Substitutions in a nanobody directed at an Agrobacterium DUF7352 protein

The target, a DUF7352 domain-containing protein from Agrobacterium, had the sequence: MAIAVHKQSIDLNKDVQSDSTVTLKLPPWSEILAIAEQEVGSGRLAVWYRCNPGLPSDCDRTIHVVGIGHPCPPKVKARYISTILLHGGSLVLHFFEEAA

The starting binder, a nanobody (VHH), had the sequence: DVQLVESGGGSVQAGGSLRLSCAASGRTSIIDGYAWFRQAPGKEREFVVAINLKWGLISYADSVKGRFTISVDNAKDTVYLQMNSLKPEDTAVYYCAALRDNYDKFEWTIYWGLGTQVTVSS

Here is the predicted structure of the unmutated complex.
């Protein structure tokens, strides 16, 4: 089966929950590659991932959005994904995927 | 070149528990992940849970989250599905699946077991 790189969007204003997480539905065994702002200043982020597009997007994947000075996910195995700079660098967000 | 054999299926009353096993044999060193799928009569095969062995990432379907737990014994090349708080809608043939990530060819190979029946009566 061929694998592909697919993209989903995150809107920081709408999709981030009160606990600073975002949940994506991805195909089984998908690998998140990167998160970045798709267009500068838009506030919309793209999440790129490797997947088998023939498998259903039924897996919940939880991403933590962490600002400078805020606690990282403690003691939970978390995989670092990306850091992005917003508002000319005055806002820095780090993204971690929750393991297990 | 990879073979999967499920066991542990059976009949149980609602609220009960079952533990499924899936023994992998053959070229098991190439396995990069496991999953469980299920298929009820007249329905499409549906995703239950997947694990990526490289990172240990586990993803459950919403319908089983909190009730089912996947685990892997790498020394025995065996994956388990602990099913608790079973409901009649969990009745299905459960299939083990194994992933080989052929990264250098940008391909995945999925190996399927023959399935084991789980029946949950009300």
């Amino acid at each position: 089966m061929a694998i592909a790189v697919h993209k989903q969007s995150i809107d920081l204003n709408k999709d981030v929950q009160s606990d600073s997480t975002v949940t994506l539905k991805l195909p089984p065994w998908s690998e998140i590659l990167a998160i970045a702002e798709q267009e500068v200043g838009s506030g919309r982020l793209a999440v790129w991932y490797r997947c088998n597009p023939g498998l259903p997007s039924d897996c919940d994947r939880t991403i933590h959005v962490v600002g400078i000075g805020h606690p990282c996910p403690p003691k939970v195995k978390a995989r670092y994904i990306s850091t992005i700079l917003l508002h000319g660098g005055s806002l820095v967000l780090h993204f971690f995927e929750e393991a297990a | 070149d990879v073979q999967l054999v499920e066991s542990g299926g059976g009949s149980v009353q609602a609220g009960g528990s079952l533990r499924l096993s899936c023994a992998a044999s053959g070229r098991t060193s190439i396995i990069d992940g496991y999953a469980w799928f299920r298929q009820a009569p007249g329905k499409e095969r549906e995703f239950v849970v997947a694990i990526n062995l490289k990172w240990g990432l586990i993803s459950y379907a919403d319908s089983v989250k909190g009730r089912f737990t996947i685990s892997v014994d790498n020394a025995k090349d065996t994956v388990y599905l602990q099913m608790n708080s079973l409901k009649p809608e969990d009745t299905a043939v459960y299939y083990c699946a194994a992933l080989r990530d052929n990264y250098d060819k940008f391909e995945w190979t999925i190996y399927w077991g023959l399935g084991t029946q789980v029946t949950v009566s009300s």

Residues were numbered sequentially along each chain, not by an antibody scheme. The site spanned loops and strands of the target. Target Trp29 met all three of the binder's complementarity-determining regions (CDRs). CDR3 also reached target Met1, Ile3, Arg50 and Asn52, while CDR2 lay against target Arg61, Arg79 and the C-terminal residues. In the binder's framework, Asp62 and Lys65 formed salt bridges with target Lys25 and Asp60, respectively.

All structures and binding effects described here were computed, not measured. Each trial modified the best design so far, termed the reference, and was compared with it.

Trial 1 changed Ala97 to Gln in CDR3, where the alanine had grazed target Trp29. The substitution was predicted to reduce affinity, and the reference stood. The variant could not be placed reliably on the target, so no contacts explained the loss, although glutamine may have been too long for this position.

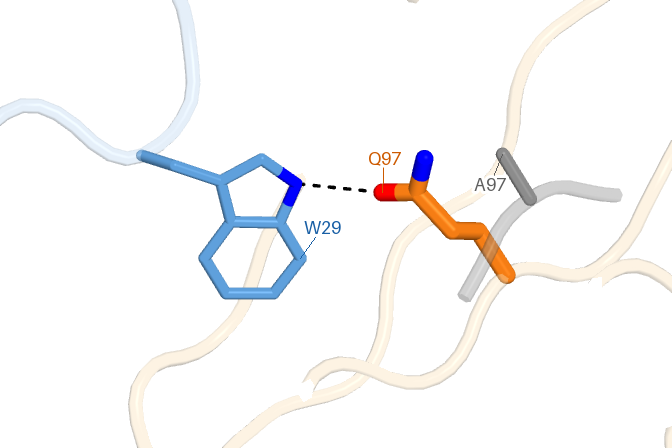
Ala97 to Gln beside target Trp29, with the old side chain in gray, the new one in orange and the target in blue. Only one of the repeated predictions is pictured each time, with dashes for its possible hydrogen bonds; the text follows the consensus of the predictions, so the two can differ.

Trial 2 combined Gly33 to Ile in CDR1, Ala50 to Trp in CDR2 and Asp101 to Gln in CDR3. Gly33 had brushed target Trp29, Ala50 had brushed target Pro28 and Trp29, and Asp101 had formed a salt bridge with target Arg50. The variant was expected to bind far more weakly than the reference and was discarded. Its binding mode was uncertain. Crowding near target Trp29 and removal of the salt bridge were both plausible causes, but could not be separated.

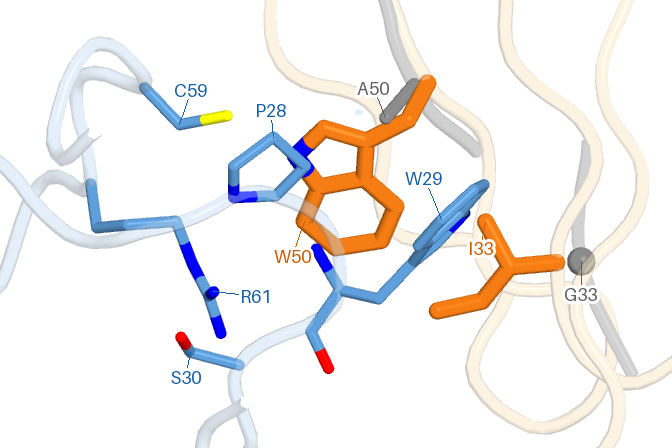
Ala50 to Trp and Gly33 to Ile, laid onto the earlier design's pose, with target Pro28, Trp29, Ser30, Cys59 and Arg61.

Trial 3 changed Ala50 to Val, again replacing the methyl group near target Pro28 and Trp29. With valine in place, the modelled binder appeared to match the reference, which was retained. Val50 rested more fully against both target residues, but a backbone hydrogen bond from binder Ile51 to target Trp29 disappeared, perhaps offsetting the added contact.

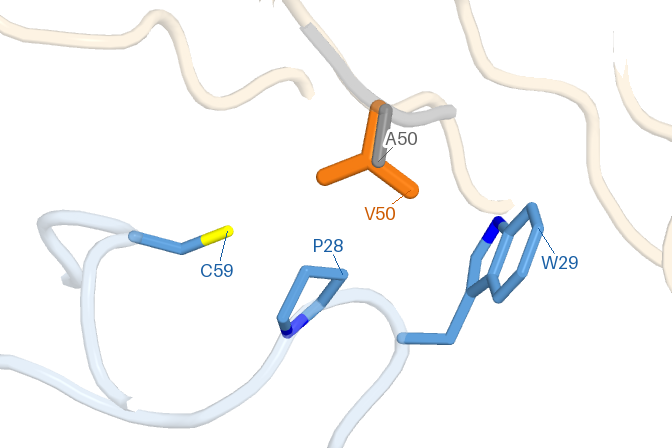
Ala50 to Val with target Pro28, Trp29 and Cys59.

Trial 4 changed Leu99 to Val in CDR3, where the leucine had lain against target Trp29. The computed interface became neither stronger nor weaker, and leucine was kept. Valine still reached the tryptophan, suggesting that a shorter side chain sufficed.

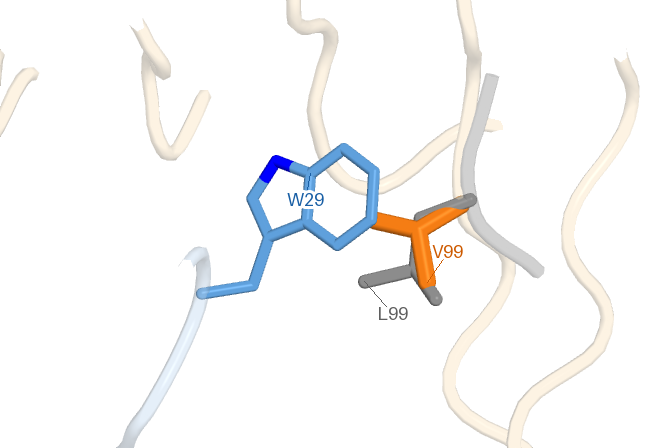
Leu99 to Val with target Trp29.

Trial 5 changed Ile58 to Val in CDR2, shortening a side chain that had contacted target Ala100. This was predicted to preserve affinity, and the reference stayed as it was. Valine made no consistent contact with the target, so the original contact probably contributed little.

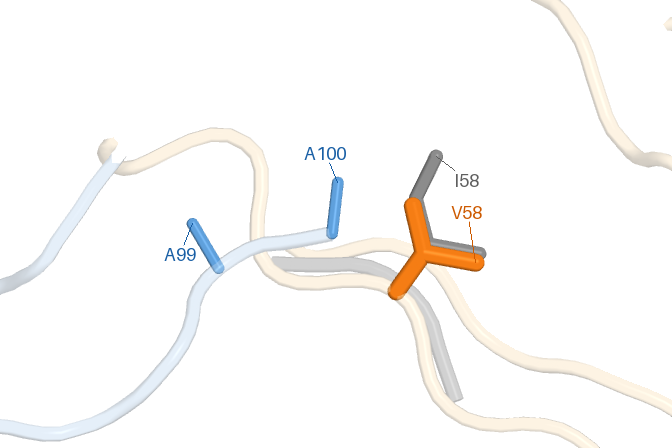
Ile58 to Val with target Ala99 and Ala100.

Trial 6 combined Tyr34 to Trp in CDR1 with Glu107 to Val and Ile110 to Phe in CDR3. Tyr34 had made a backbone hydrogen bond to target Trp29, Glu107 had contacted target Met1, and Ile110 had leaned on target Trp29 and Leu55. The variant was expected to bind more weakly than the reference and was set aside. No dependable arrangement of the complex emerged. Larger rings may have crowded target Trp29, but no single substitution could be blamed.

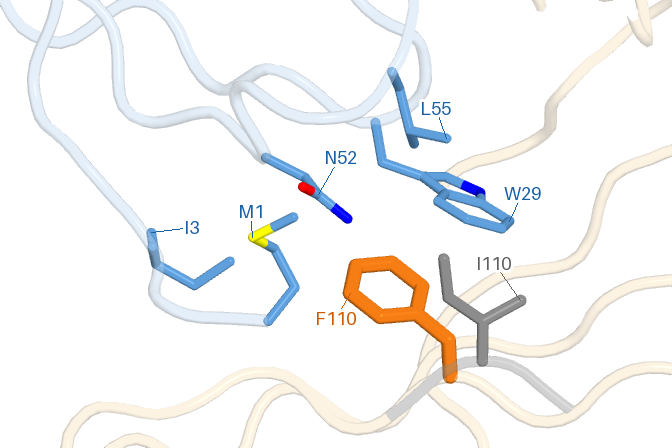
Ile110 to Phe with target Met1, Ile3, Trp29, Asn52 and Leu55.

Trial 7 combined Gly56 to Glu in CDR2 with Trp108 to Glu and Ile110 to Leu in CDR3. Gly56 had just reached target Ala100, Trp108 had covered target Ile3, Trp29, Cys51 and Asn52, and Ile110 had contacted target Trp29 and Leu55. With these in place, the modelled binder appeared to underperform the reference, and none was kept. Its position on the target was unresolved. One possible cause was the cost of burying a charge where the indole of Trp108 had been.

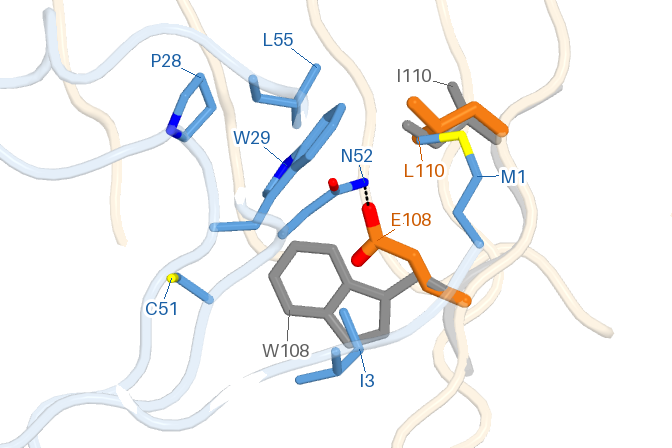
Trp108 to Glu and Ile110 to Leu with target residues including Ile3, Trp29, Cys51, Asn52 and Leu55.

Trial 8 paired Leu99 to Asn with Trp108 to Gln. Both old residues had contacted target Trp29, and Trp108 had also met target Ile3, Cys51 and Asn52. The computed interface became stronger, and the variant became the reference. Asn99 stayed against target Trp29 and added a hydrogen bond to it. Gln108 contacted target Ile3 and Asn52, hydrogen bonded to the latter, and formed a main-chain hydrogen bond with target Met1. Binder Asp101 and Tyr103 gained contact with target Ile3, while the Asp101 salt bridge and the Ile51 hydrogen bond were lost. The neutral amides probably suited this surface by retaining contact while satisfying polar groups, although neither could be credited alone.

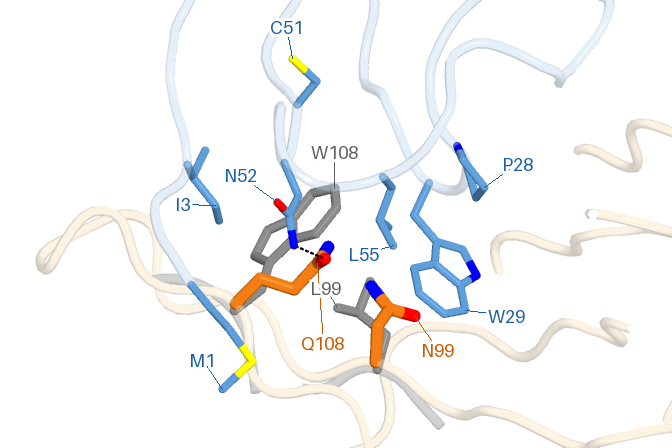
Trp108 to Gln and Leu99 to Asn with target residues including Met1, Ile3, Trp29 and Asn52.

Trial 9 changed Gly56 to Asp, at a position in marginal contact with target Ala100. The substitution was predicted to preserve affinity relative to the new reference and was not adopted. Asp56 only skimmed target Ala99 and Ala100, and binder Leu57 lost contact with target Arg61. The carboxylate seemed to be tolerated without finding a partner.

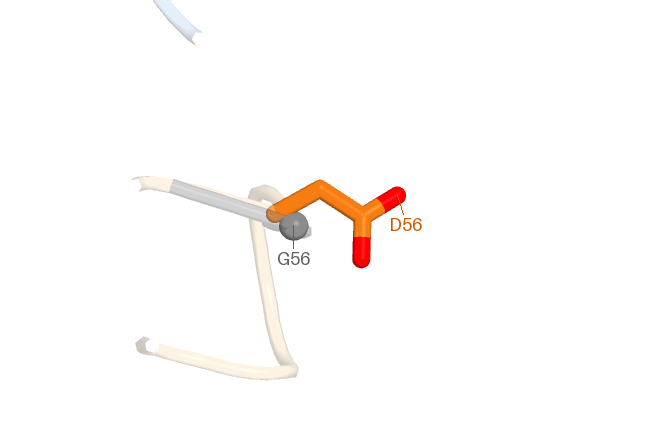
Gly56 to Asp, with no target residue close enough to be drawn.

Trial 10 combined Ala35 to Pro in CDR1 with Ala97 to Gly and Tyr103 to Leu in CDR3. In the reference, both alanines sat against target Trp29, and Tyr103 against target Ile3 and Arg50. The variant was expected to bind far more weakly and was rejected. No trustworthy geometry was available to explain this. Proline removes a backbone hydrogen bond donor and glycine adds flexibility, so either might have disturbed the surface holding target Trp29; losing the aromatic ring might also have mattered.

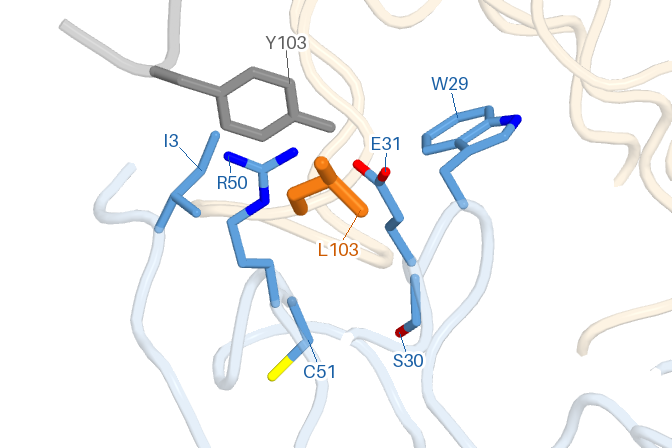
Tyr103 to Leu, laid onto the earlier design's pose, with target residues including Ile3, Trp29, Glu31 and Arg50.

Trial 11 paired Leu57 to Phe in CDR2 with Asn99 to Tyr. Leu57 had contacted target Arg61 and Glu97, and Asn99 had both contacted and hydrogen bonded to target Trp29. With the pair in place, the modelled binder appeared to underperform the reference, which was retained. Phe57 contacted target Arg79, Glu97 and Ala99, Tyr99 met target Trp29 without a hydrogen bond, and binder Tyr103 lost contact with target Ile3. The missing hydrogen bond was a plausible cause, though Phe57 could have contributed.

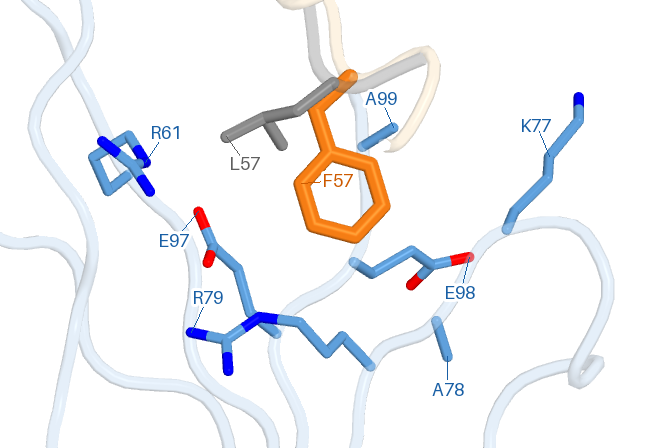
Leu57 to Phe with target residues including Arg61, Arg79, Glu97 and Ala99.

Trial 12 changed Ala98 to Ser in CDR3, where the alanine had scarcely reached target Trp29. The computed interface became neither stronger nor weaker, and alanine remained. Serine was equally peripheral, and its hydroxyl apparently gained nothing from the target.

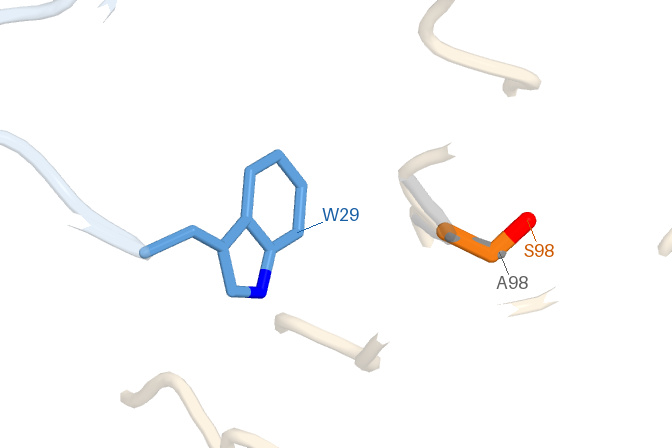
Ala98 to Ser with target Trp29.

Trial 13 changed Asn99 to Trp, replacing the residue that had lain against target Trp29 and hydrogen bonded to it. This was predicted to reduce affinity greatly, and asparagine was kept. The variant had no well-defined placement. Since leucine, valine and asparagine had all been accommodated, whereas the tyrosine-containing variant had fared worse, excess bulk was the likeliest explanation.

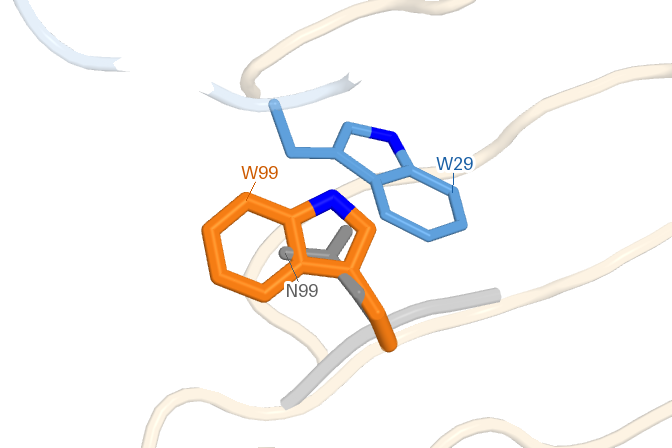
Asn99 to Trp with target Trp29.

Trial 14 changed Ile51 to Met in CDR2, where the isoleucine by then only brushed target Trp29. The variant was expected to bind about as tightly as the reference and was not carried forward. Methionine made similarly faint contact. Binder Ala50 gained contact with target Pro28 while binder Leu57 lost contact with target Glu97, shifts that may have balanced.

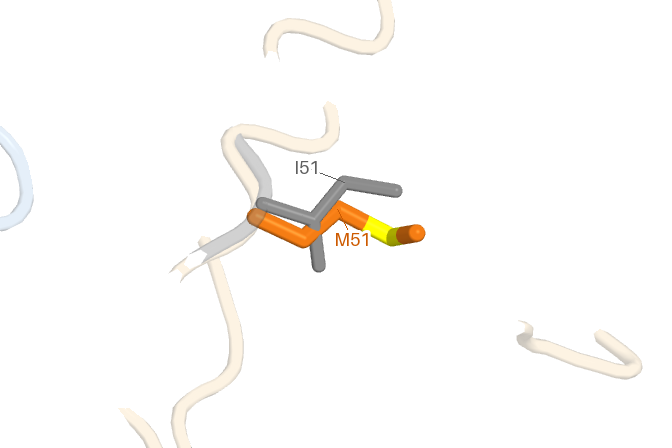
Ile51 to Met, with no target residue near enough to be shown.

Trial 15 combined Gly56 to Asp and Leu57 to Ile in CDR2 with Asn102 to Asp in CDR3. Gly56 had grazed target Ala100, Leu57 had contacted target Arg61 and Glu97, and Asn102 had grazed target Ile3. With these in place, the modelled binder appeared to outbind the reference and replaced it. Asp56 formed a hydrogen bond with target Ala100, backbone to backbone, and Ile57 kept the leucine's contacts while adding target Ala99. Asp102 remained peripheral. Because Asp56 alone had been neutral, the gain probably required at least one accompanying substitution, perhaps with the β-branched isoleucine settling CDR2 against the target's C-terminus.

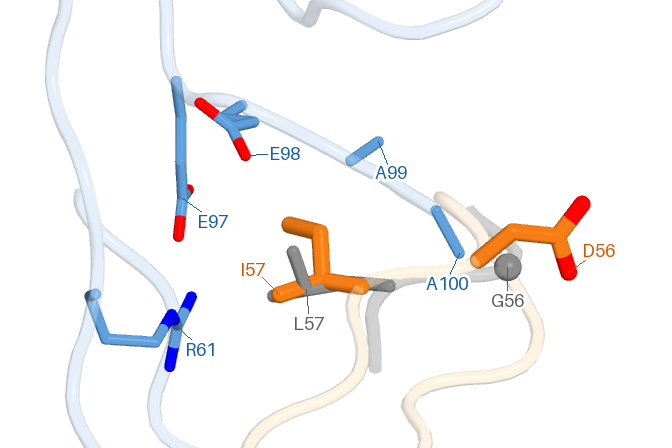
Leu57 to Ile and Gly56 to Asp with target Arg61, Glu97, Glu98, Ala99 and Ala100.

Trial 16 changed Ser59 to Gly in CDR2. The serine had contacted target Cys59 and hydrogen bonded to the backbone of target Asp60. The computed interface became far stronger, and the substitution was kept. Gly59 itself hardly met those residues, but neighbouring binder Tyr60 gained a main-chain hydrogen bond with target Asp60, and binder Tyr103 gained a hydrogen bond to target Glu31. Removing the side chain probably allowed the two backbones to pair directly.

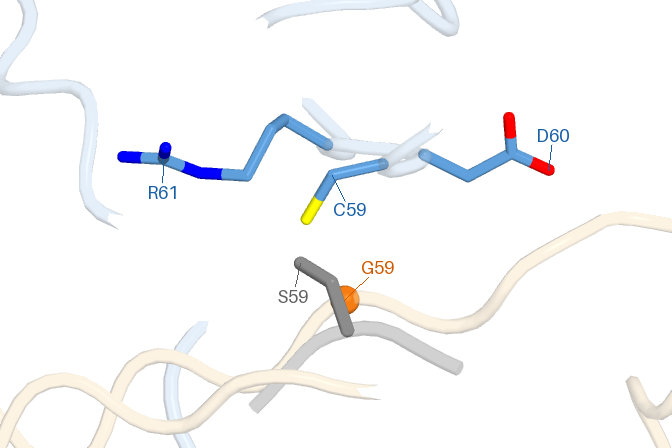
Ser59 to Gly with target Cys59, Asp60 and Arg61.

The best design overall carried Gly56 to Asp, Leu57 to Ile, Ser59 to Gly, Leu99 to Asn, Asn102 to Asp and Trp108 to Gln. It was predicted to bind far better than the starting nanobody, with a confidently modelled interface.

Its sequence was: DVQLVESGGGSVQAGGSLRLSCAASGRTSIIDGYAWFRQAPGKEREFVVAINLKWDIIGYADSVKGRFTISVDNAKDTVYLQMNSLKPEDTAVYYCAANRDDYDKFEQTIYWGLGTQVTVSS

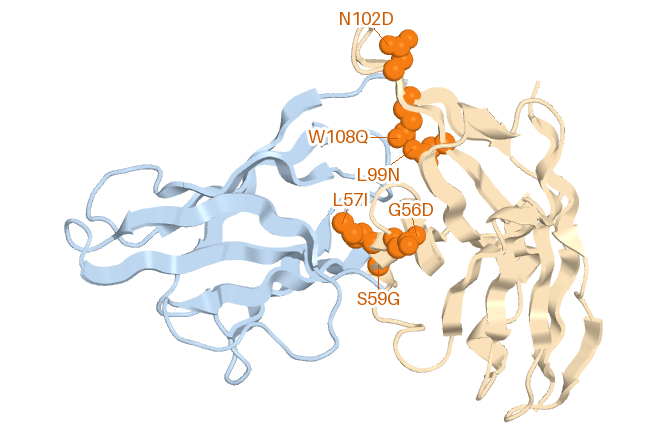
The whole final complex, with the target in pale blue, the binder in pale orange and the side chains that differ from the start as orange spheres.

Taken together, the predictions favored a binder that surrounded target Trp29 with small or moderate side chains: alanine at 35 and 97, alanine or valine at 50, and isoleucine at 110. They preferred neutral amides at 99 and 108, as a pair, hydrogen bonded to target Trp29 and Asn52. In CDR2 they favored glycine at 59, the clearest single gain, and Asp56 with Ile57, introduced alongside Asp102; both steps added hydrogen bonds between backbones. Binder Phe47, Trp55 and Tyr103 and the salt bridges of Asp62 and Lys65 also carried the modelled interface, although none was tested alone. The predictions argued against tryptophan at 99 and glutamine at 97 and, less certainly because the substitutions came in groups, against large rings at 50 or 110, proline at 35 and a negative charge at 108.